# Nanobody mutations at the interface with a DUF1508 protein

The target is a DUF1508 domain-containing protein from Roseobacteraceae.

Target sequence: MAWRMIEQHESADGAARVALQTDGSGHYRYVLSTIADDAGWTITETSHLYGWRGPCLNDAKRALQLQGASGVES

Starting nanobody, numbered sequentially rather than by an antibody scheme: EVQLVESGGGLVQAGGSLRLSCAASGFTFSDYFLDWYRQAPGKQRVVVASISISGRPRYSNSVKGRFTISRDNAKNTVYLQMNSLKPEDTAVYYCAARPPIWREGEPPDYWGQGTQVTVSS

Folding the sequences together gives this model.
């Protein structure tokens, strides 16, 4: 029933992380979080459900990378 | 062989300062997050400071403003400068190294043996 973290990736600057989670019933999701100074971790995205770990992990890694790419418009 | 070796602990009066060092070998130091944990008698081991792969420090609220973590990748060493020490800072301090990826069922981070810090009132 409860979500369990099975993998976590942190960005190299330590400012973002993504947790890969499963409910133990064939569902996966990722939860992207950011940290701002002393505020602790804030969830910025919770994904839809996936039926497979691999696609969920690939999207989790992309979400983490894009979080680090936020910045000045060209 | 992976090794993390802490040093610089000891007995100090309240208000004093200590500088801990943690020398690392056996892995690519610059690819790892470095943490300082402490464990007071009868308490859980808790993180007090972390420094990211890119060098960004973070601190627990209990030590913020008093402790400073830094790393020297050329020397494979992470430091903890502890100022304005209080009796509640008394603990065994552990250095830990973790990669940016954790997987359930994998071995935990690498750990040192710890160094005792005792702050007398």
């Amino acid at each position: 029933m409860a979500w369990r973290m099975i993998e976590q990736h942190e960005s190299a600057d330590g400012a973002a992380r993504v947790a890969l989670q499963t409910d133990g019933s064939g569902h996966y999701r990722y939860v992207l979080s950011t940290i701002a100074d002393d505020a602790g971790w804030t969830i910025t995205e919770t994904s839809h459900l996936y039926g497979w770990r691999g696609p969920c992990l690939n999207d989790a890694k992309r979400a983490l990378q894009l979080q680090g790419a936020s910045g000045v418009e060209s | 062989e992976v090794q993390l070796v802490e040093s610089g602990g000891g007995l100090v009066q309240a208000g004093g300062s200590l500088r801990l060092s943690c020398a690392a070998s056996g892995f690519t130091f610059s690819d790892y997050f470095l943490d300082w944990y402490r464990q007071a008698p009868g308490k859980q081991r808790v993180v007090v400071a972390s420094i990211s792969i890119s060098g960004r420090p973070r601190y627990s609220n209990s030590v913020k403003g008093r402790f400073t973590i830094s790393r020297d990748n050329a020397k494979n060493t992470v430091y903890l400068q502890m100022n304005s020490l209080k009796p509640e800072d008394t603990a065994v301090y552990y250095c830990a190294a973790r990669p940016p990826i954790w997987r359930e069922g994998e071995p935990p981070d690498y750990w040192g043996q710890g160094t005792q810090v005792t702050v007398s009132s």

All structures and changes in binding described here are a computational model's predictions, not measurements.

## CDR3 and the loops beside it

The first variant combines p.Phe33Ile, p.Arg56Ser, p.Pro100Arg and p.Trp102Tyr, and it ranks far below the starting design. In the starting complex, binder Trp102 lies against target Met5, Ile6 and Glu7, while binder Phe33 rests on target Glu10 and Gly14. The variant cannot be placed reliably on the target. Shrinking both aromatic side chains may remove important packing, but no single mutation can be blamed.

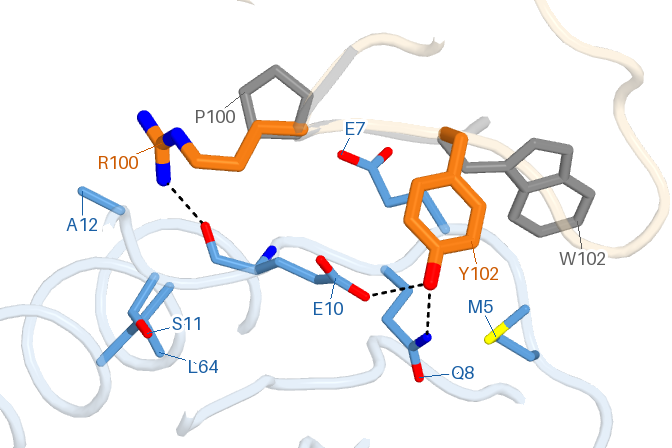
Mutations p.Trp102Tyr and p.Pro100Arg are shown near target Met5, Glu7, Gln8 and Glu10, with old side chains gray, new ones orange and target residues blue. Here and below, any dashes link polar atoms that lie close in one sampled model; the discussion ignores those that don't recur across predictions.

With p.Ser54Arg, p.Arg56Asn, p.Arg98Gly and p.Glu104Arg, predicted affinity is far lower than at the start. Binder Arg98 originally forms a salt bridge with target Glu10, and binder Glu104 forms one with target Arg4. Deleting one charge and reversing the other plausibly breaks both pairs, although the variant's structure is too uncertain to show this.

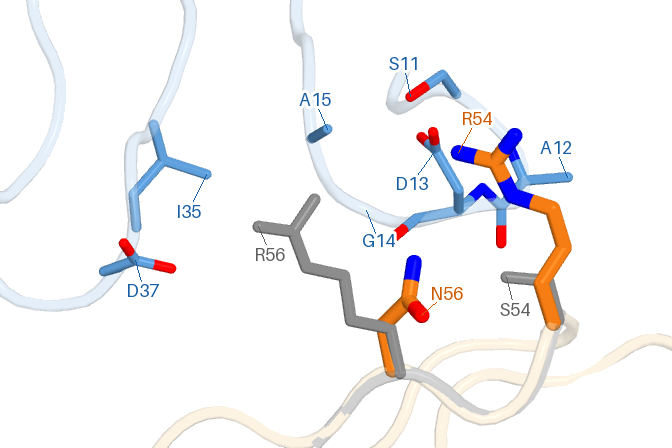
Mutations p.Arg56Asn and p.Ser54Arg are overlaid on the earlier pose, near target Ala12, Asp13 and Ala15.

On its own, p.Ser54Ile ranks higher than the starting design and becomes the best design so far. Binder Ser54, in CDR2, makes a main-chain hydrogen bond with target Ala12, whereas isoleucine packs against Ala12 and Asp13 of that target loop. The branched nonpolar side chain probably helps by covering the small alanine and the surface next to it.

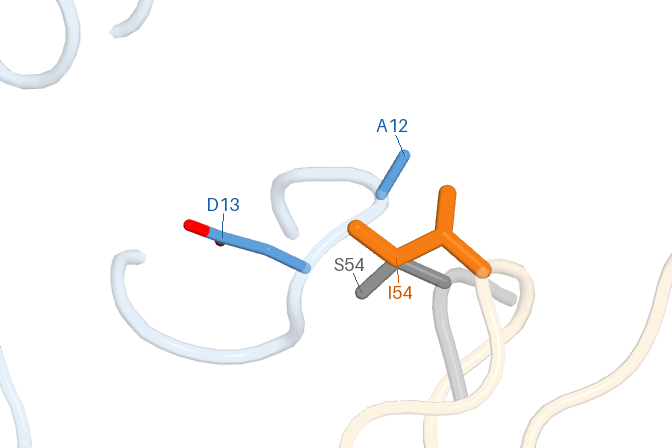
Mutation p.Ser54Ile is shown beside target Ala12 and Asp13.

## CDR2 and the flanking contacts

Adding p.Phe33Asp, p.Arg58Tyr, p.Tyr59Arg and p.Arg98Asn to the Ile54 design is expected to hurt greatly. Before the change, binder Arg58 pairs with target Asp37 and binder Arg98 with target Glu10. No dependable complex is predicted afterward. A likely cause is electrostatic: both pairing arginines are removed, and an acid replaces the ring that sat against target Glu10.

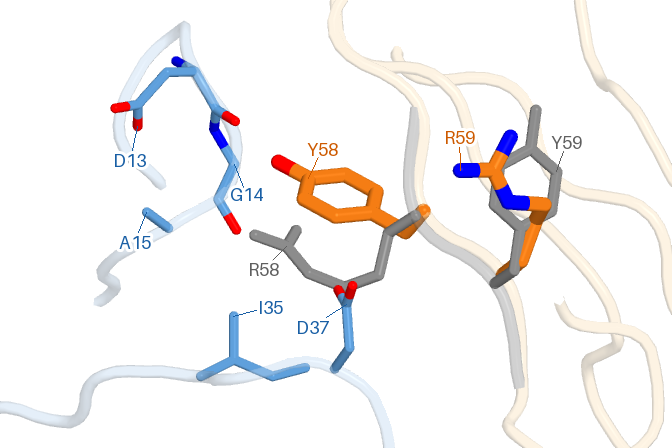
Mutations p.Arg58Tyr and p.Tyr59Arg are overlaid on the earlier pose, near target Ile35 and Asp37.

A variant carrying p.Ile54Asn, p.Arg58Val, p.Ile101His and p.Trp102Arg scores far below the best design so far. It replaces binder Ile54 on target Ala12 and Asp13, binder Ile101 on target His9, and binder Trp102 on the target strand with more polar residues. It also removes the partner of target Asp37. Poorer packing and charge pairing are reasonable explanations, but the new contacts cannot be determined.

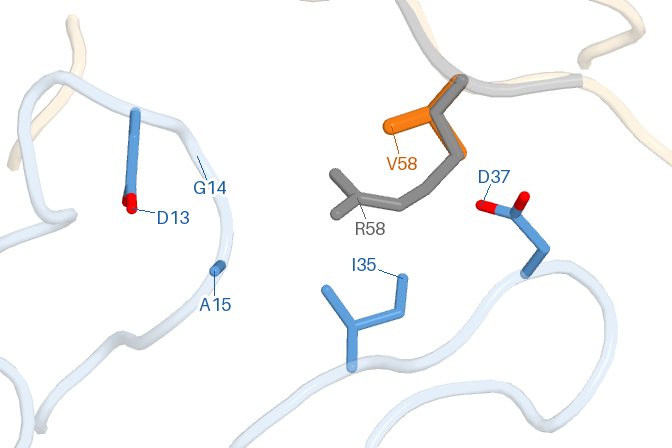
Mutation p.Arg58Val is overlaid on the earlier pose, near target Ala15, Ile35 and Asp37.

The combination p.Phe33His, p.Gly55Asp, p.Arg56Lys and p.Pro100Ile has higher predicted affinity, and all four mutations are carried forward. Binder His33, in CDR1, keeps the ring's packing on target Glu10, Ala12 and Gly14 and adds a hydrogen bond to the backbone of target Ser11. Binder Lys56 preserves a salt bridge to target Asp13, binder Ile100 preserves the main-chain bond to target Glu10, and binder Asp55 makes no lasting contact.

Elsewhere, binder Trp102 gains packing on target Gln8, binder Ile53 trades its hydrogen bond to target Ala12 for packing, and binder Arg58 loses its bridge to target Asp37. A polar ring at position 33 seems well suited to the target loop's backbone, but the gain belongs to the set as a whole.

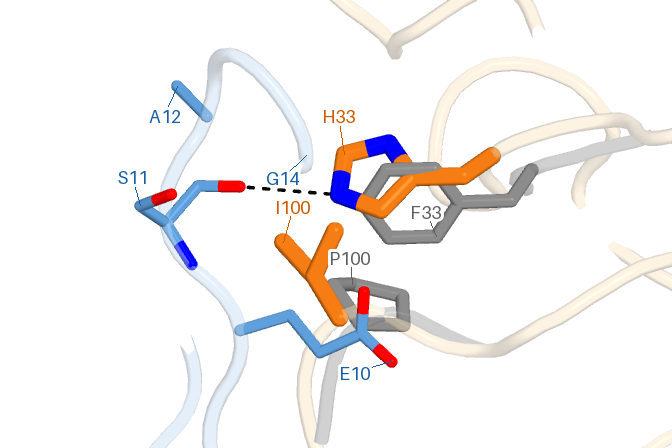
Mutations p.Phe33His and p.Pro100Ile are shown with target Glu10, Ser11, Ala12 and Gly14.

## CDR3 along the target strand

The single mutation p.Glu104Met ranks far lower than the best design so far. Methionine retains both the main-chain hydrogen bond and the packing with target Ile6, but it loses glutamate's salt bridge and packing with target Arg4. Because the backbone pairing survives, the interaction with that arginine appears to be what matters, and a neutral side chain of similar length does not replace it.

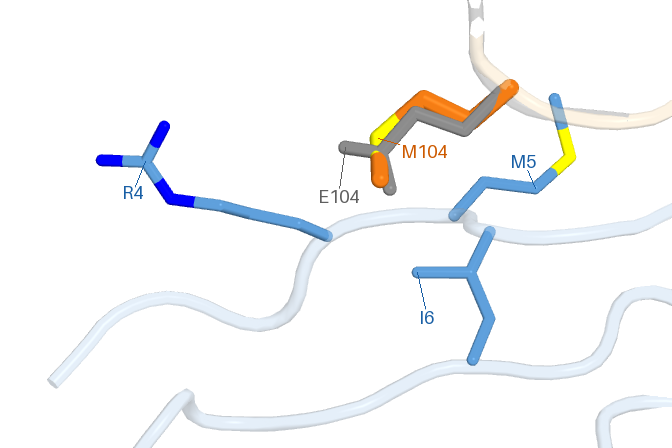
Mutation p.Glu104Met is shown beside target Arg4, Met5 and Ile6.

With p.Arg103Tyr alone, the nanobody is much less likely to bind, by the model. Binder Arg103 both lies against target Glu7 and forms a salt bridge with it. Tyrosine still touches that glutamate but cannot complement its charge, and neighboring binder Trp102 loses its own contact with it. Packing alone therefore seems insufficient at this position.

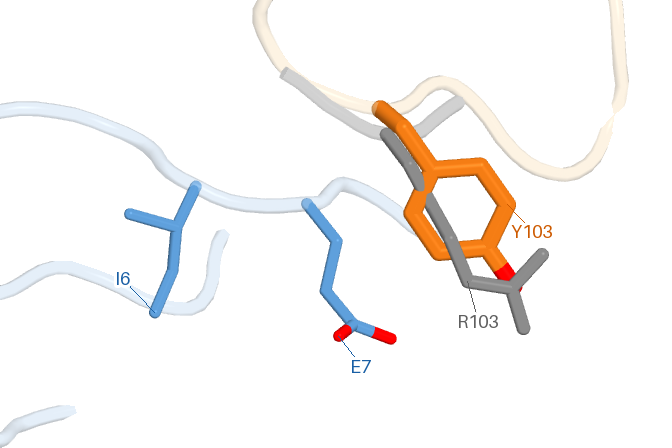
Mutation p.Arg103Tyr is shown beside target Ile6 and Glu7.

Together, p.His33Phe, p.Lys56Arg, p.Ile100Val and p.Pro108Leu leave the ranking about the same and are not kept. Binder Leu108 reaches target Met5, where proline had no stable contact, while binder Phe33 gives up the hydrogen bond to target Ser11. The bridge to target Asp13 and the main-chain bond to target Glu10 persist. A gain and a loss may cancel, or each may simply be small.

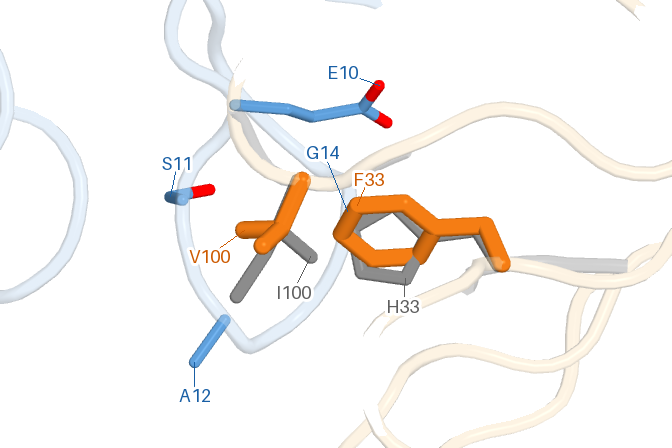
Mutations p.His33Phe and p.Ile100Val are shown with target Glu10, Ser11, Ala12 and Gly14.

The variant with p.Pro57Thr, p.Tyr59Lys, p.Pro108Leu and p.Asp109Gln scores above the best design so far and takes its place. Binder Leu108 again meets target Met5, this time with binder His33 retained, and binder Lys56 gains packing on target Asp13. The new residues at 57, 59 and 109 make no persistent target contact. Leucine against methionine is a plausible hydrophobic gain, and the added net positive charge may suit this acidic site, but neither effect is isolated.

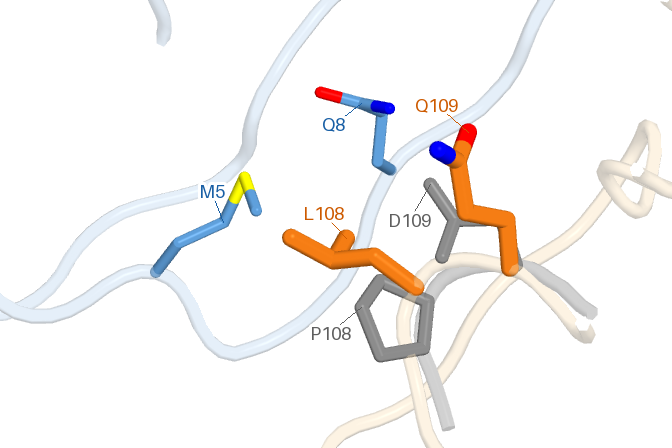
Mutations p.Pro108Leu and p.Asp109Gln are shown near target Met5 and Gln8.

## The target strand and the Ile35 edge

Predicted affinity is far lower when p.Lys56Pro, p.Arg58Glu, p.Ile100Val and p.Ile101Arg are added to this new design. Beforehand, binder Lys56, Arg58 and Ile101 touch target Asp13, Ile35 and His9, respectively, while the variant has no trustworthy placement. Proline could distort CDR2, and glutamate could be repelled by nearby target aspartates, but these remain inferences.

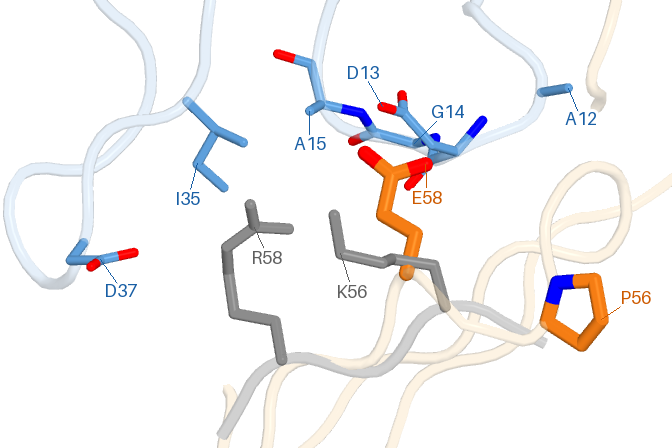
Mutations p.Arg58Glu and p.Lys56Pro are overlaid on the earlier pose, near target Asp13, Ile35 and Asp37.

Combining p.His33Tyr, p.Pro99His, p.Trp102Thr and p.Glu104Leu gives a variant that ranks far lower. Binder Tyr33 reproduces histidine's contacts, and binder His99 does not engage the target steadily. Binder Thr102 and Leu104 keep their main-chain bonds to target Gln8 and Ile6, but their packing along the strand and the salt bridge to target Arg4 disappear. This suggests that backbone pairing needs support from the side chains.

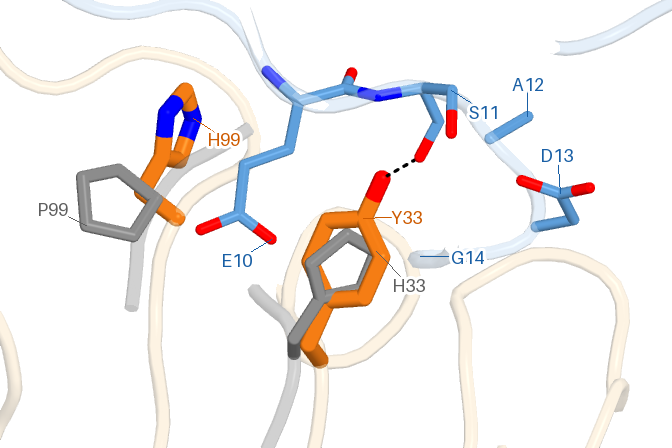
Mutations p.His33Tyr and p.Pro99His are shown with target residues Glu10 through Gly14.

The set p.Arg58Ala, p.Arg98Phe, p.Ile100Lys and p.Leu108Met is expected to hurt substantially. Binder Ala58 no longer reaches target Ile35, binder Phe98 loses the bridge to target Glu10, and binder His33 stops packing on target Ala12 and Gly14. Binder Lys100 and Met108 keep their predecessors' contacts. The lysine forms no replacement bridge, so a positive charge merely near the glutamate seems not to be enough.

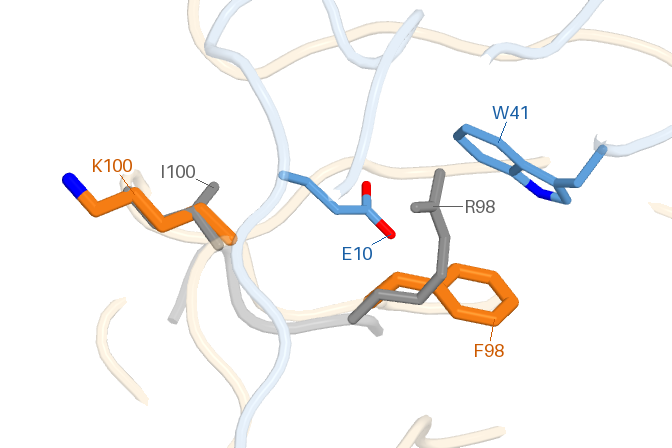
Mutations p.Ile100Lys and p.Arg98Phe are shown with target Glu10 and Trp41.

A variant with p.Lys56Met, p.Arg58Val, p.Ile100Tyr and p.Leu108Thr scores far below the best design so far. Binder Val58 loses target Ile35, binder framework residue Asn61 loses its contacts with target Asp38, and binder Thr108 only grazes target Met5. Binder Met56 still rests on target Asp13, and binder His33 gains a hydrogen bond to target Glu10. The losses at both edges of the interface probably outweigh that addition.

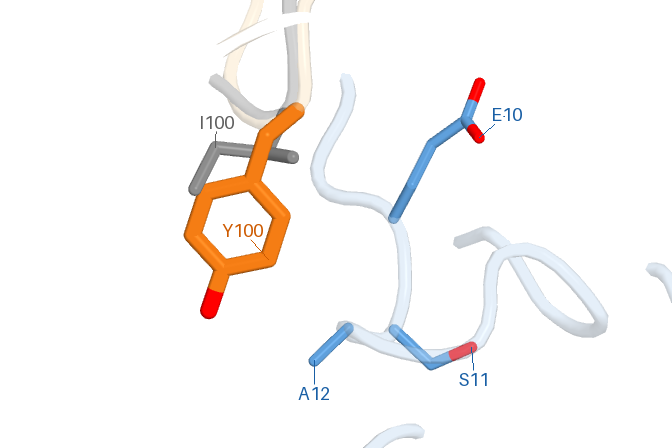
Mutation p.Ile100Tyr is shown beside target Glu10, Ser11 and Ala12.

## Target Glu10 and the adjoining loop

By the model, binding is far less likely with p.Arg58Trp, p.Arg98Glu, p.Ile101Gln and p.Trp102Lys. An acid replaces the arginine paired with target Glu10, and flexible polar side chains replace those covering target Met5 through His9. Charge repulsion and lost packing are both credible causes, though the predicted complex is too uncertain to confirm either.

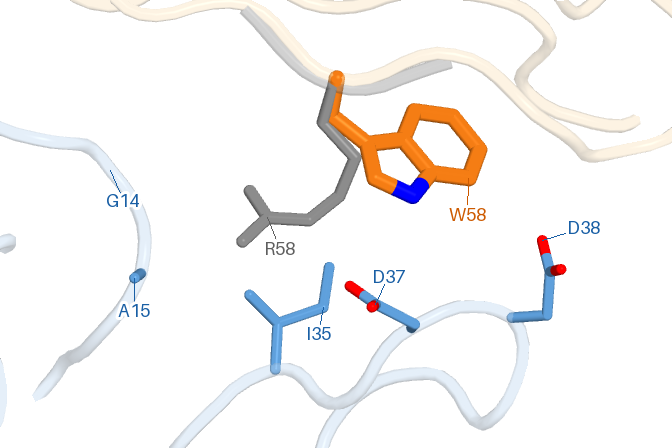
Mutation p.Arg58Trp is overlaid on the earlier pose, near target Ile35, Asp37 and Asp38.

Tested alone, p.Arg98Thr ranks lower than the best design so far. The short, neutral threonine only brushes target Glu10, where arginine formed a salt bridge. This supports a contribution from the charge pair. The drop is smaller than in the combined variants that replace binder Arg98, so their other mutations, or their particular replacements at 98, probably add to the penalty.

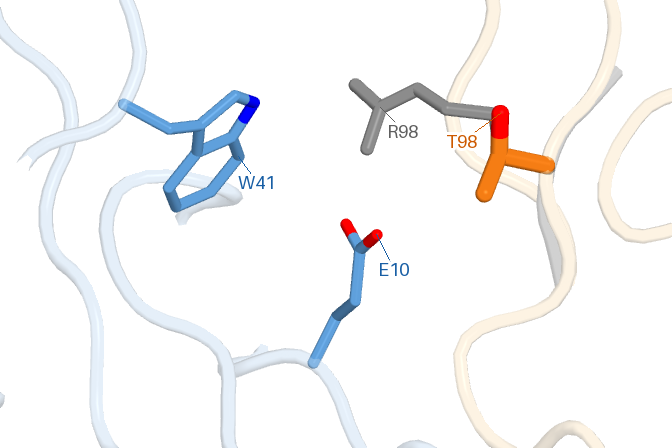
Mutation p.Arg98Thr is shown with target Glu10 and Trp41.

Predicted affinity is lower for p.Lys56Arg, p.Lys59Tyr, p.Ile100Phe and p.Gln109Glu. Binder Phe100 keeps the main-chain bond and adds packing on target Glu10, Ser11 and Ala12, binder His33 gains a hydrogen bond to target Glu10, and binder Arg56 stays on target Asp13. The contacts do not explain the result. The changes at 59 and 109 make the binder more negative, which could disfavor an acidic site even without direct contact.

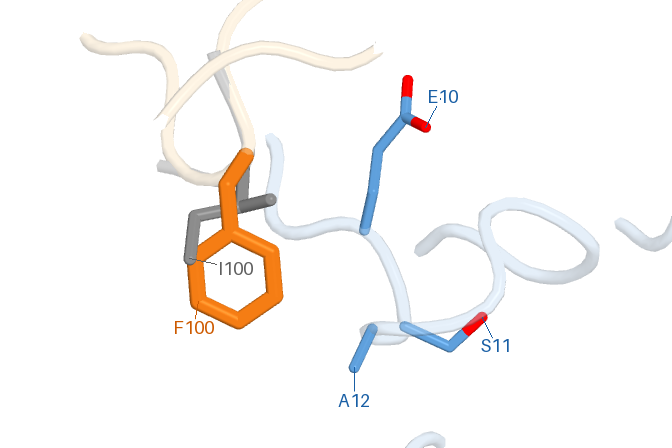
Mutation p.Ile100Phe is shown beside target Glu10, Ser11 and Ala12.

With p.His33Tyr, p.Ile54Ser, p.Thr57Pro and p.Ile100Gly, the design ranks far lower. The nanobody shifts on the target, and although binder Tyr33 hydrogen-bonds to the backbone of target Ser11 and Ala12, CDR2 loses much of its contact with that loop. Binder Ser54 has no stable partner, binder Ser52 and Ile53 lose contacts with target Ala12, and binder Lys56 leaves target Asp13. Removing the isoleucine at 54 and loosening CDR3 with glycine may both contribute.

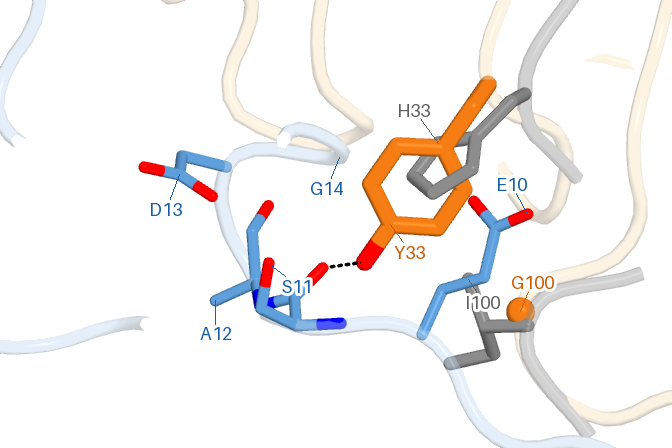
Mutations p.His33Tyr and p.Ile100Gly are shown with target residues Glu10 through Gly14.

## The whole interface

The best design overall carries p.Phe33His, p.Ser54Ile, p.Gly55Asp, p.Arg56Lys, p.Pro57Thr, p.Tyr59Lys, p.Pro100Ile, p.Pro108Leu and p.Asp109Gln. It ranks far above the starting nanobody, and its interface is predicted with confidence.

Final sequence: EVQLVESGGGLVQAGGSLRLSCAASGFTFSDYHLDWYRQAPGKQRVVVASISIIDKTRKSNSVKGRFTISRDNAKNTVYLQMNSLKPEDTAVYYCAARPIIWREGEPLQYWGQGTQVTVSS

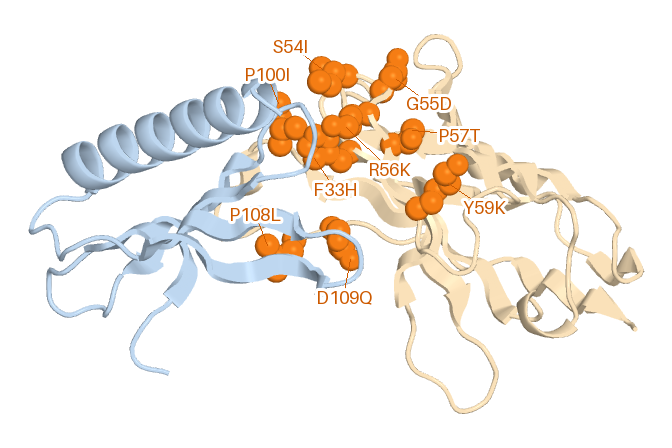
The final complex is shown with the target pale blue, the binder pale orange and side chains that differ from the start as orange spheres.

The predictions favor a CDR3 that pairs with the target strand through the backbone of binder residues 100, 102 and 104 and matches the strand's charges. The clearest evidence, from single mutations, supports binder Glu104 opposite target Arg4, binder Arg103 opposite target Glu7 and, with a smaller effect, binder Arg98 opposite target Glu10. Bulky, largely nonpolar side chains such as binder Ile101 and Trp102 also appear favored, although they are replaced only in combinations.

At the target's Ser11 to Gly14 loop, the predictions favor isoleucine over serine at binder position 54, and the higher-ranking designs keep a ring at 33, with histidine adding a hydrogen bond. At the edges, binder Leu108 against target Met5 and binder Arg58 against target Ile35 have less direct support.

The predictions argue against neutralizing or reversing the paired CDR3 charges, shrinking binder Trp102, stripping CDR2 of its packing and, more tentatively, making the binder more negative overall. Extra contacts alone do not ensure a higher rank: the favored designs add packing while keeping the strand pairing and its salt bridges intact.